Reshaping a nanobody against an archaeal putative zinc protease

The nanobody covers a patch where a helix runs into a glycine-rich loop and then a strand, with other strands alongside. This surface belongs to a putative ATP-dependent zinc protease domain-containing protein from Candidatus Woesearchaeota. All structures here are predicted, and every binding outcome is computed from them rather than measured.

Target sequence: MQIFNNFPTLYDKKRADIMKHTVIGLVENVKICRRTYKARIDTGAKRCSIDKTIARKLGLGPIIKTAKVKSVHGESERPVVKTTVTIKNRTFNATFNLADRKEMSYPVLIGRNVLKHGFLIDTMKQ

Starting nanobody: QVQLVESGGGLVQPGRSLRLSCAASGYTFEALYFAWYRQAPGKQRELVASINNVGRTNYADSVKGRFTISRDNGKNTVYLQMNSLKPEDTAVYYCNVDFQSYWGQGTQVTVSS

Here is the predicted structure of the unmutated complex.
């Protein structure tokens, strides 16, 4: 019996590592509590954020802590909840701060606490 | 707009109990979250306990096992049962709903010998 090539090449390993990552754009549809929302993908944010009115509608909570958040409107303390979020068929149990996002482009923001889990961002995708 | 009336504070000896009440009126069917916060002199306000619209609770580590948050939707009231009180529990206690940014007067709890 002859054993053929039992070592993946370096090229094969690199392709496998790349295929572990999920490519996403600057805006993605995400599911939270079985509902779909458009979300801004934001590498500048440590934590996800969701509009407080939507959090109320979804019954998110309880509040597990408050966290200081720096934004273009200054520093504020925001309540933090934990919930599951699904992006590109991958599901994460993540923390979200609650904020008034009525004047923002999207009701949900996905931050680094989720993006660190094997995402590559293609700025040409929208 | 939800209106909140806090009561039940007072001066007690260590080891004793108090029950704080927060009566809500107005649009309480829209309220998702009630929370108790406290602020001692010279310290930052801290979350003590929280409860969501389906009764799930969270507690600060310093009060777990001693404090219990509950809500009675029929009376539109949220409670904080505080057992085994310690001097470090001395603070003004505030009830908050749905992340409102302003704070009322609160209710003083003083635990001293």

Numbering runs sequentially along each chain, without an antibody scheme. At the start, the binder's CDR2 lies along the target's loop around P62 and I63. Binder Y33 in CDR1 and F99 in CDR3 both touch target I63 and L98, while binder D98 pairs with target R56. Each step makes one change to the incumbent, the best design so far.

With N58Y in place, predicted binding is stronger than for the starting design. This CDR2 asparagine rests against target P62 and I64 and hydrogen-bonds to the I63 backbone. Tyrosine gives up the bond but keeps the packing, and its ring probably covers those nonpolar side chains better. N58Y is carried forward.

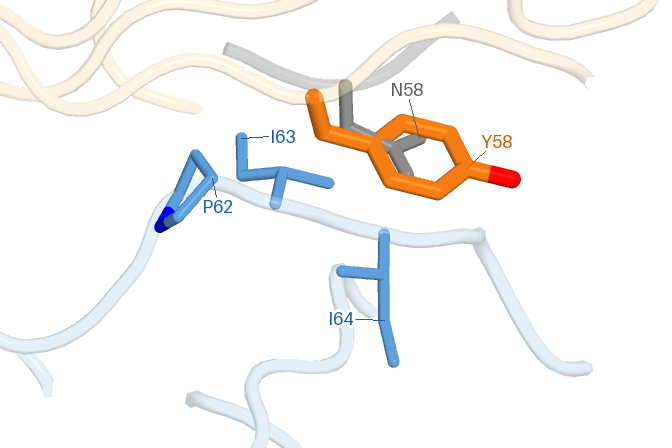
N58Y beside target P62, I63 and I64, with the old side chain gray, the new one orange and target residues blue. Here and below, any dashes link polar atoms that lie close in one sampled model; the description keeps to bonds found in a majority of the models.

A31V, compared with the incumbent, produces looser modelled binding. The CDR1 alanine only grazes target R56, and valine finds no lasting contact. Binder L32 now meets R56, but Y33 loses contacts with target A55 and R56, and F99 leaves target I63. The branched side chain may unsettle the surrounding fit.

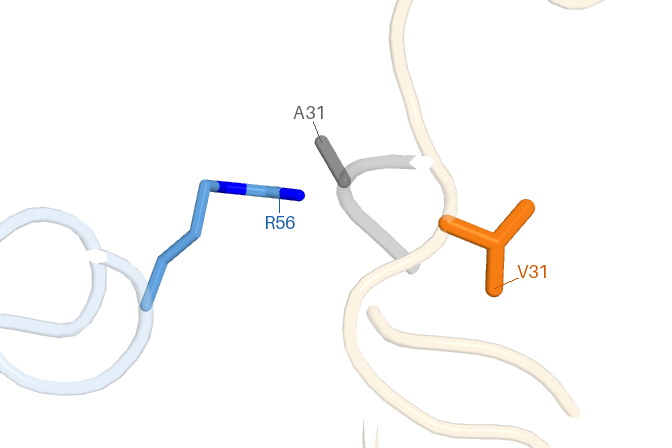
A31V near target R56, with the old binder laid onto the new pose.

In silico, N52D should lower affinity. In CDR2, the asparagine hydrogen-bonds to the backbone of target G59 and L60 and touches G61, whereas aspartate merely lies against P62. Aspartate's side chain cannot donate hydrogen bonds, a likely handicap here, even though the binder's own R56 gains a bond to target G59.

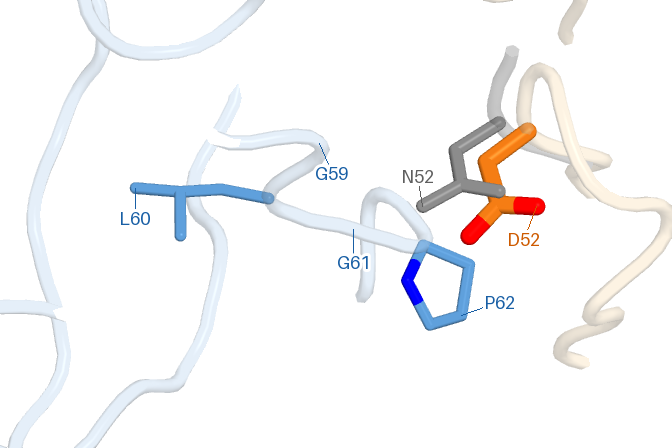
N52D beside the target loop from G59 to P62.

With Y58R, the binder is predicted to hold the target far less firmly. The ring that covers target P62 and I64 is gone, and no reliable bound arrangement emerges. A flexible, charged side chain presumably suits this nonpolar spot poorly.

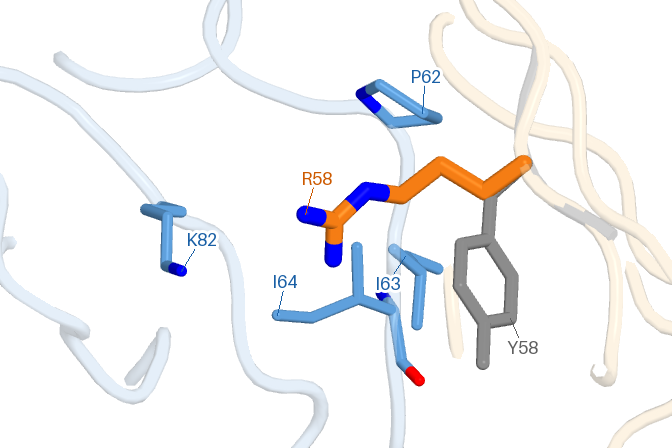
Y58R laid onto the earlier design's pose, near target P62, I63, I64 and K82.

According to the model, F99A likely diminishes binding. The CDR3 phenylalanine reaches target I63, P79 and L98, while alanine keeps only P79, suggesting that it is too small. Binder E30 and L32 gain contacts with target R56, but Y33 loses its contacts with target A55 and R56.

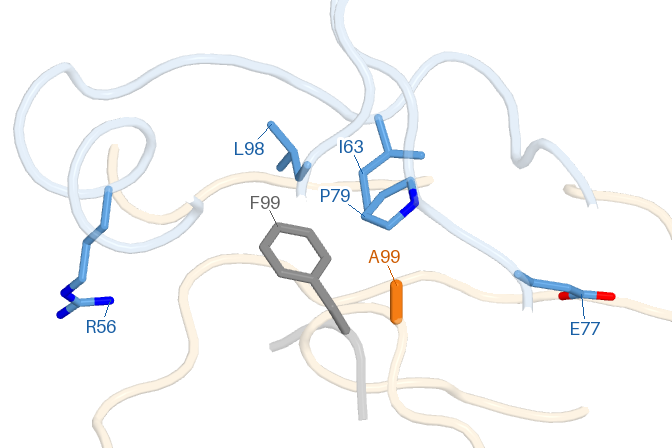
F99A with target R56, I63, E77, P79 and L98.

Introduced into this binder, S50E severely impairs predicted binding. The small CDR2 serine sits against target I63 and hydrogen-bonds to its backbone. With glutamate the binder cannot be placed with confidence, perhaps because there is little room so close to the target's main chain.

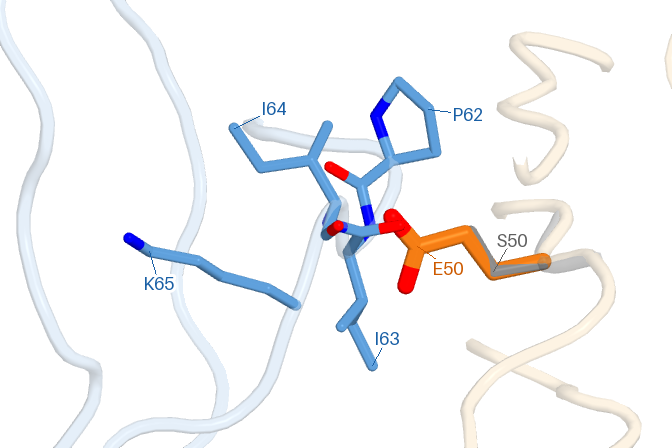
S50E laid onto the earlier design's pose, beside target P62 to K65.

With Y58E in place, computed binding is far weaker than for the incumbent. Tyrosine's packing against target P62 and I64 gives way to an uncertain docking. Both signs of charge now fare badly here, which points to a preference for an uncharged side chain.

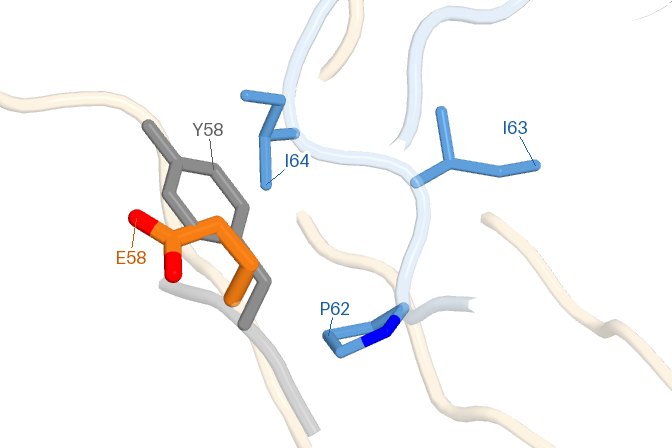
Y58E beside target P62, I63 and I64.

D98E produces tighter predicted binding than the incumbent. Either acid at this CDR3 position forms a salt bridge with target R56, although glutamate no longer packs against it, and binder F99 lets go of target I63. The longer side chain may allow a more comfortable pairing, but the contacts do not establish that. D98E joins N58Y in the incumbent.

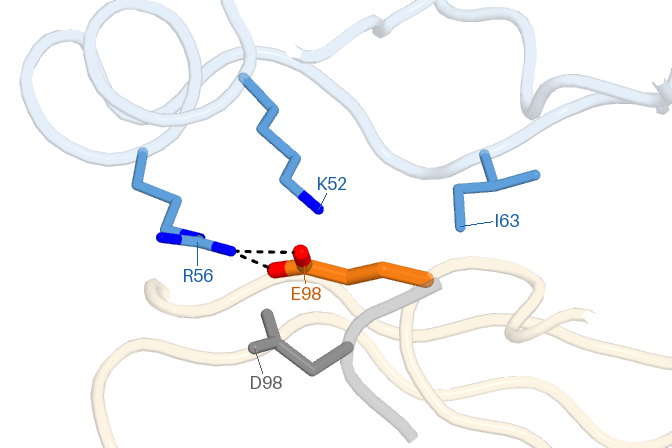
D98E with target K52, R56 and I63.

In silico, F99E should lower affinity sharply. In the new incumbent, binder F99 lies against target T66, E77 and P79 on the strands. Glutamate leaves the binding arrangement unresolved, plausibly because it removes nonpolar bulk and brings a negative charge near target E77.

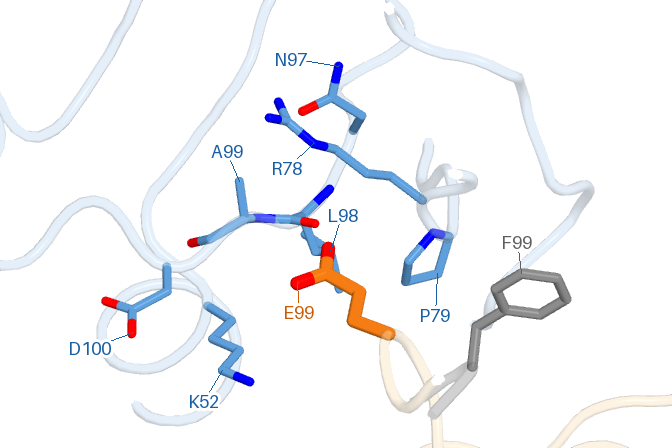
F99E laid onto the earlier design's pose, near target residues including K52, R78, P79 and L98.

With F99W, the binder is expected to hold the target less firmly. Tryptophan keeps target P79 but loses T66 and E77. Its larger, rigid ring system seems to fit less well, so extra nonpolar area is not automatically useful.

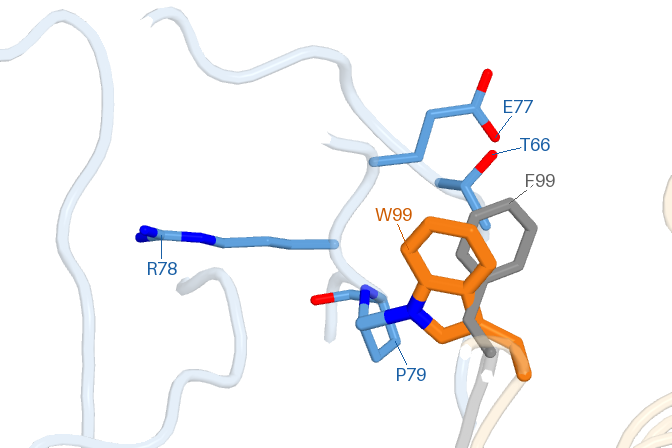
F99W beside target T66, E77, R78 and P79.

The model suggests that N53T diminishes binding. This CDR2 asparagine hydrogen-bonds to the backbone of target R56, whereas threonine only brushes R56 and G59. Its polar group sits closer to its own backbone and probably cannot span the gap.

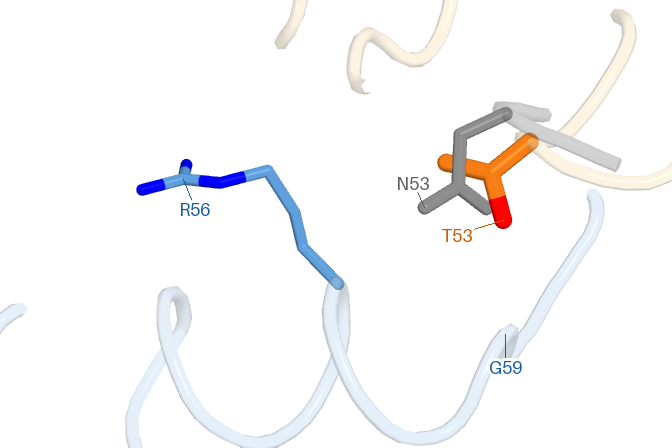
N53T near target R56 and G59.

Placed in this binder, Y33W greatly impairs modelled binding. The CDR1 tyrosine nestles among target R56, L60, I63 and L98 and hydrogen-bonds to the backbone of A55 and L60. Tryptophan loses those bonds while adding packing against target A55, G61 and V81, and binder N52 slips off target P62. The wider contact may reflect crowding instead of a better fit.

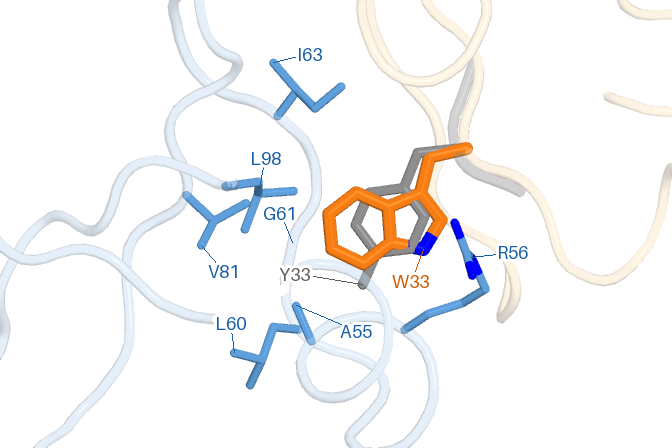
Y33W among target A55, R56, L60, G61, I63, V81 and L98.

With Y58G in place, predicted binding is weaker than for the incumbent. Glycine scarcely reaches target P62 and loses I64, and binder N52 also parts from P62. Since no charge is added, this supports the idea that the ring's packing itself contributes.

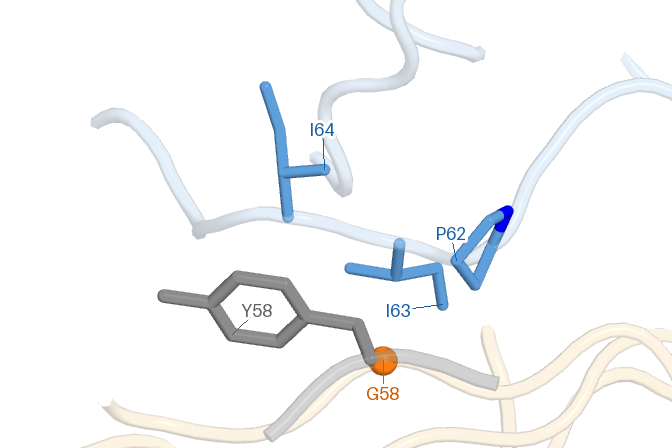
Y58G beside target P62, I63 and I64.

F99K, set against the incumbent, produces looser computed binding. Phenylalanine's contacts with target T66, E77 and P79 disappear, and lysine settles on no partner, not even the acidic E77. Nonpolar packing appears to matter more here than an opposite charge.

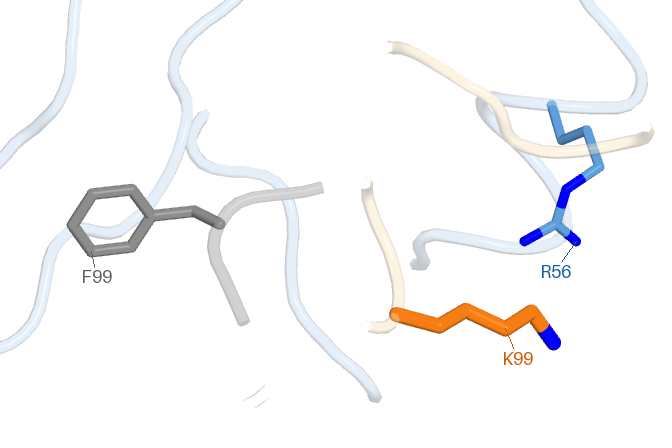
F99K with target R56, the old binder laid onto the new pose.

In silico, Y33F should leave affinity about the same. Phenylalanine keeps the packing against target R56, L60, I63 and L98 but lacks the hydroxyl that bonds to the A55 and L60 backbone. The ring therefore seems to supply most of this position's value. The incumbent keeps Y33.

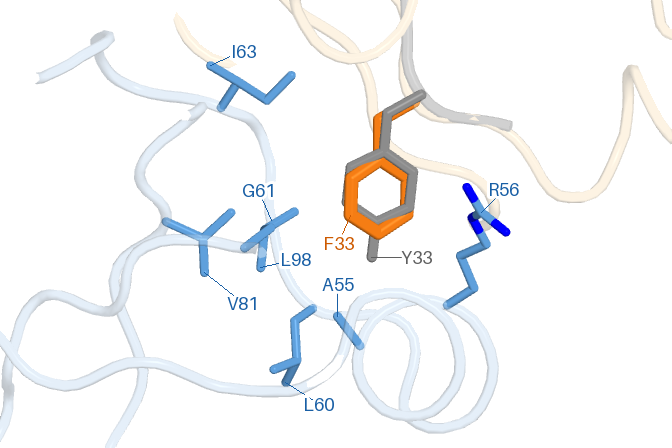
Y33F among target residues including A55, R56, L60, I63 and L98.

With L32I, the modelled binder holds the target less firmly. This CDR1 leucine makes only glancing contact with target R56 in the incumbent, while isoleucine packs against it. The contacts do not explain the loss.

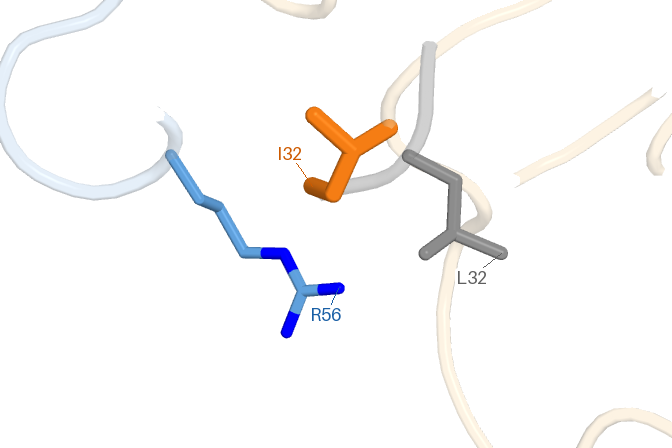
L32I beside target R56.

By the model's account, S50L likely diminishes binding greatly. Leucine cannot make serine's side-chain hydrogen bond to the target I63 backbone, and no dependable complex is predicted. A nonpolar replacement thus fares poorly just as a charged one does, suggesting a need for small size, the hydroxyl, or both.

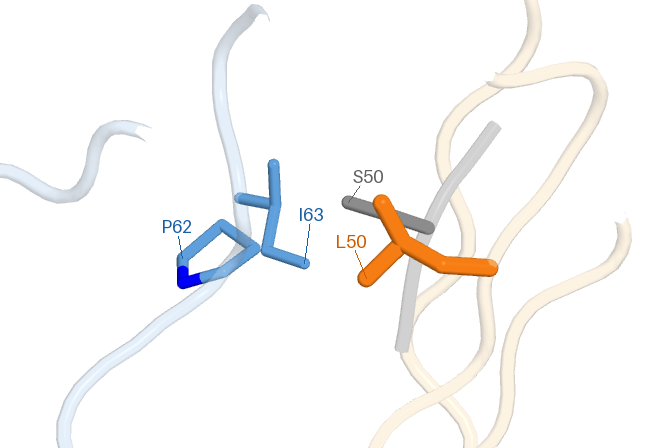
S50L beside target P62 and I63.

Introduced into this binder, F99L improves predicted binding. Leucine retains phenylalanine's contacts with target T66, E77 and P79 and adds R78. A medium-sized, branched hydrophobe may follow the strand surface more closely than a flat ring. F99L is carried forward.

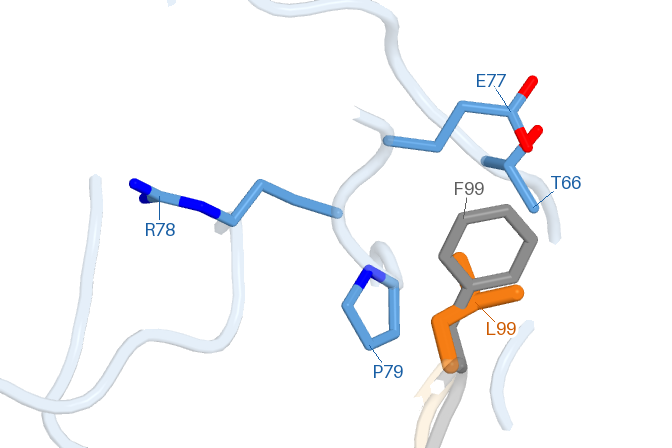
F99L beside target T66, E77, R78 and P79.

With L32A in place, binding is predicted to be weaker than for the incumbent. Binder L32 now rests against target R56, and alanine makes no persistent contact. Leucine's reach probably lets it cover the nonpolar stem of the arginine, although the isoleucine result suggests that shape matters too.

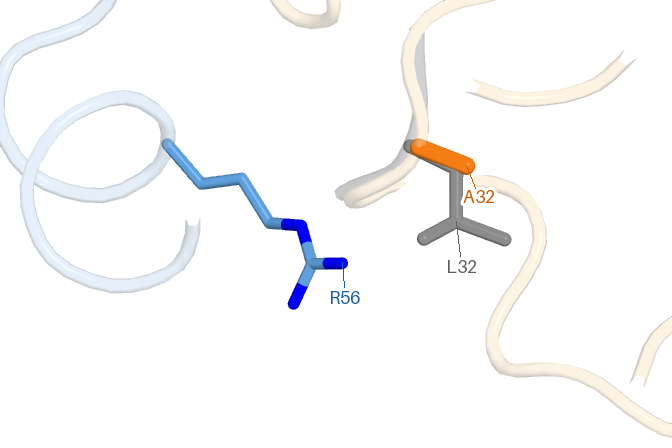
L32A near target R56.

The best design overall carries N58Y, D98E and F99L. It is predicted to bind far better than the start, with a confidently modelled interface.

Final nanobody: QVQLVESGGGLVQPGRSLRLSCAASGYTFEALYFAWYRQAPGKQRELVASINNVGRTYYADSVKGRFTISRDNGKNTVYLQMNSLKPEDTAVYYCNVELQSYWGQGTQVTVSS

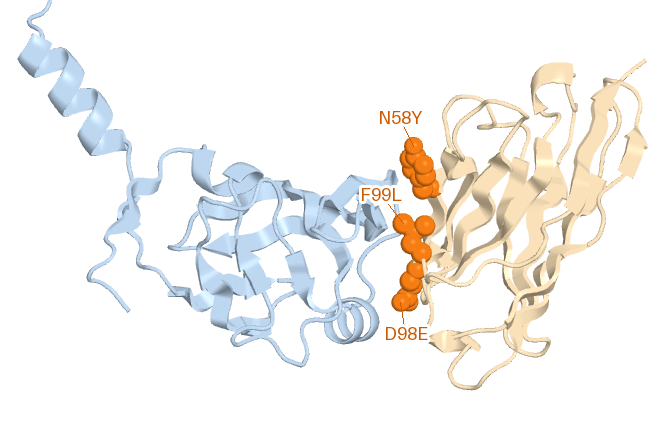
The whole final complex, with the target pale blue, the binder pale orange and the side chains from N58Y, D98E and F99L as orange spheres.

Along this target's loop and helix end, the predictions favor compact, neutral binder side chains that hydrogen-bond to backbone: S50 to target I63, N52 to G59 and L60, and N53 to R56. Around them, they favor well-sized packing groups, namely tyrosine or phenylalanine at binder position 33, tyrosine at 58 over target P62 and I64, and leucine at 99 against the strands. Target R56 is best served by a salt bridge from binder E98 and packing from L32. In the binder's framework, R45 pairs with target E77 and L47 touches target I64, though neither is tested.

In the binder, the predictions disfavor charge at 52, 58 or 99, added bulk at 31 or 50, tryptophan at 33 or 99, beta-branched replacements at 32 or 53, and trimming 32, 58 or 99 until they lose their reach.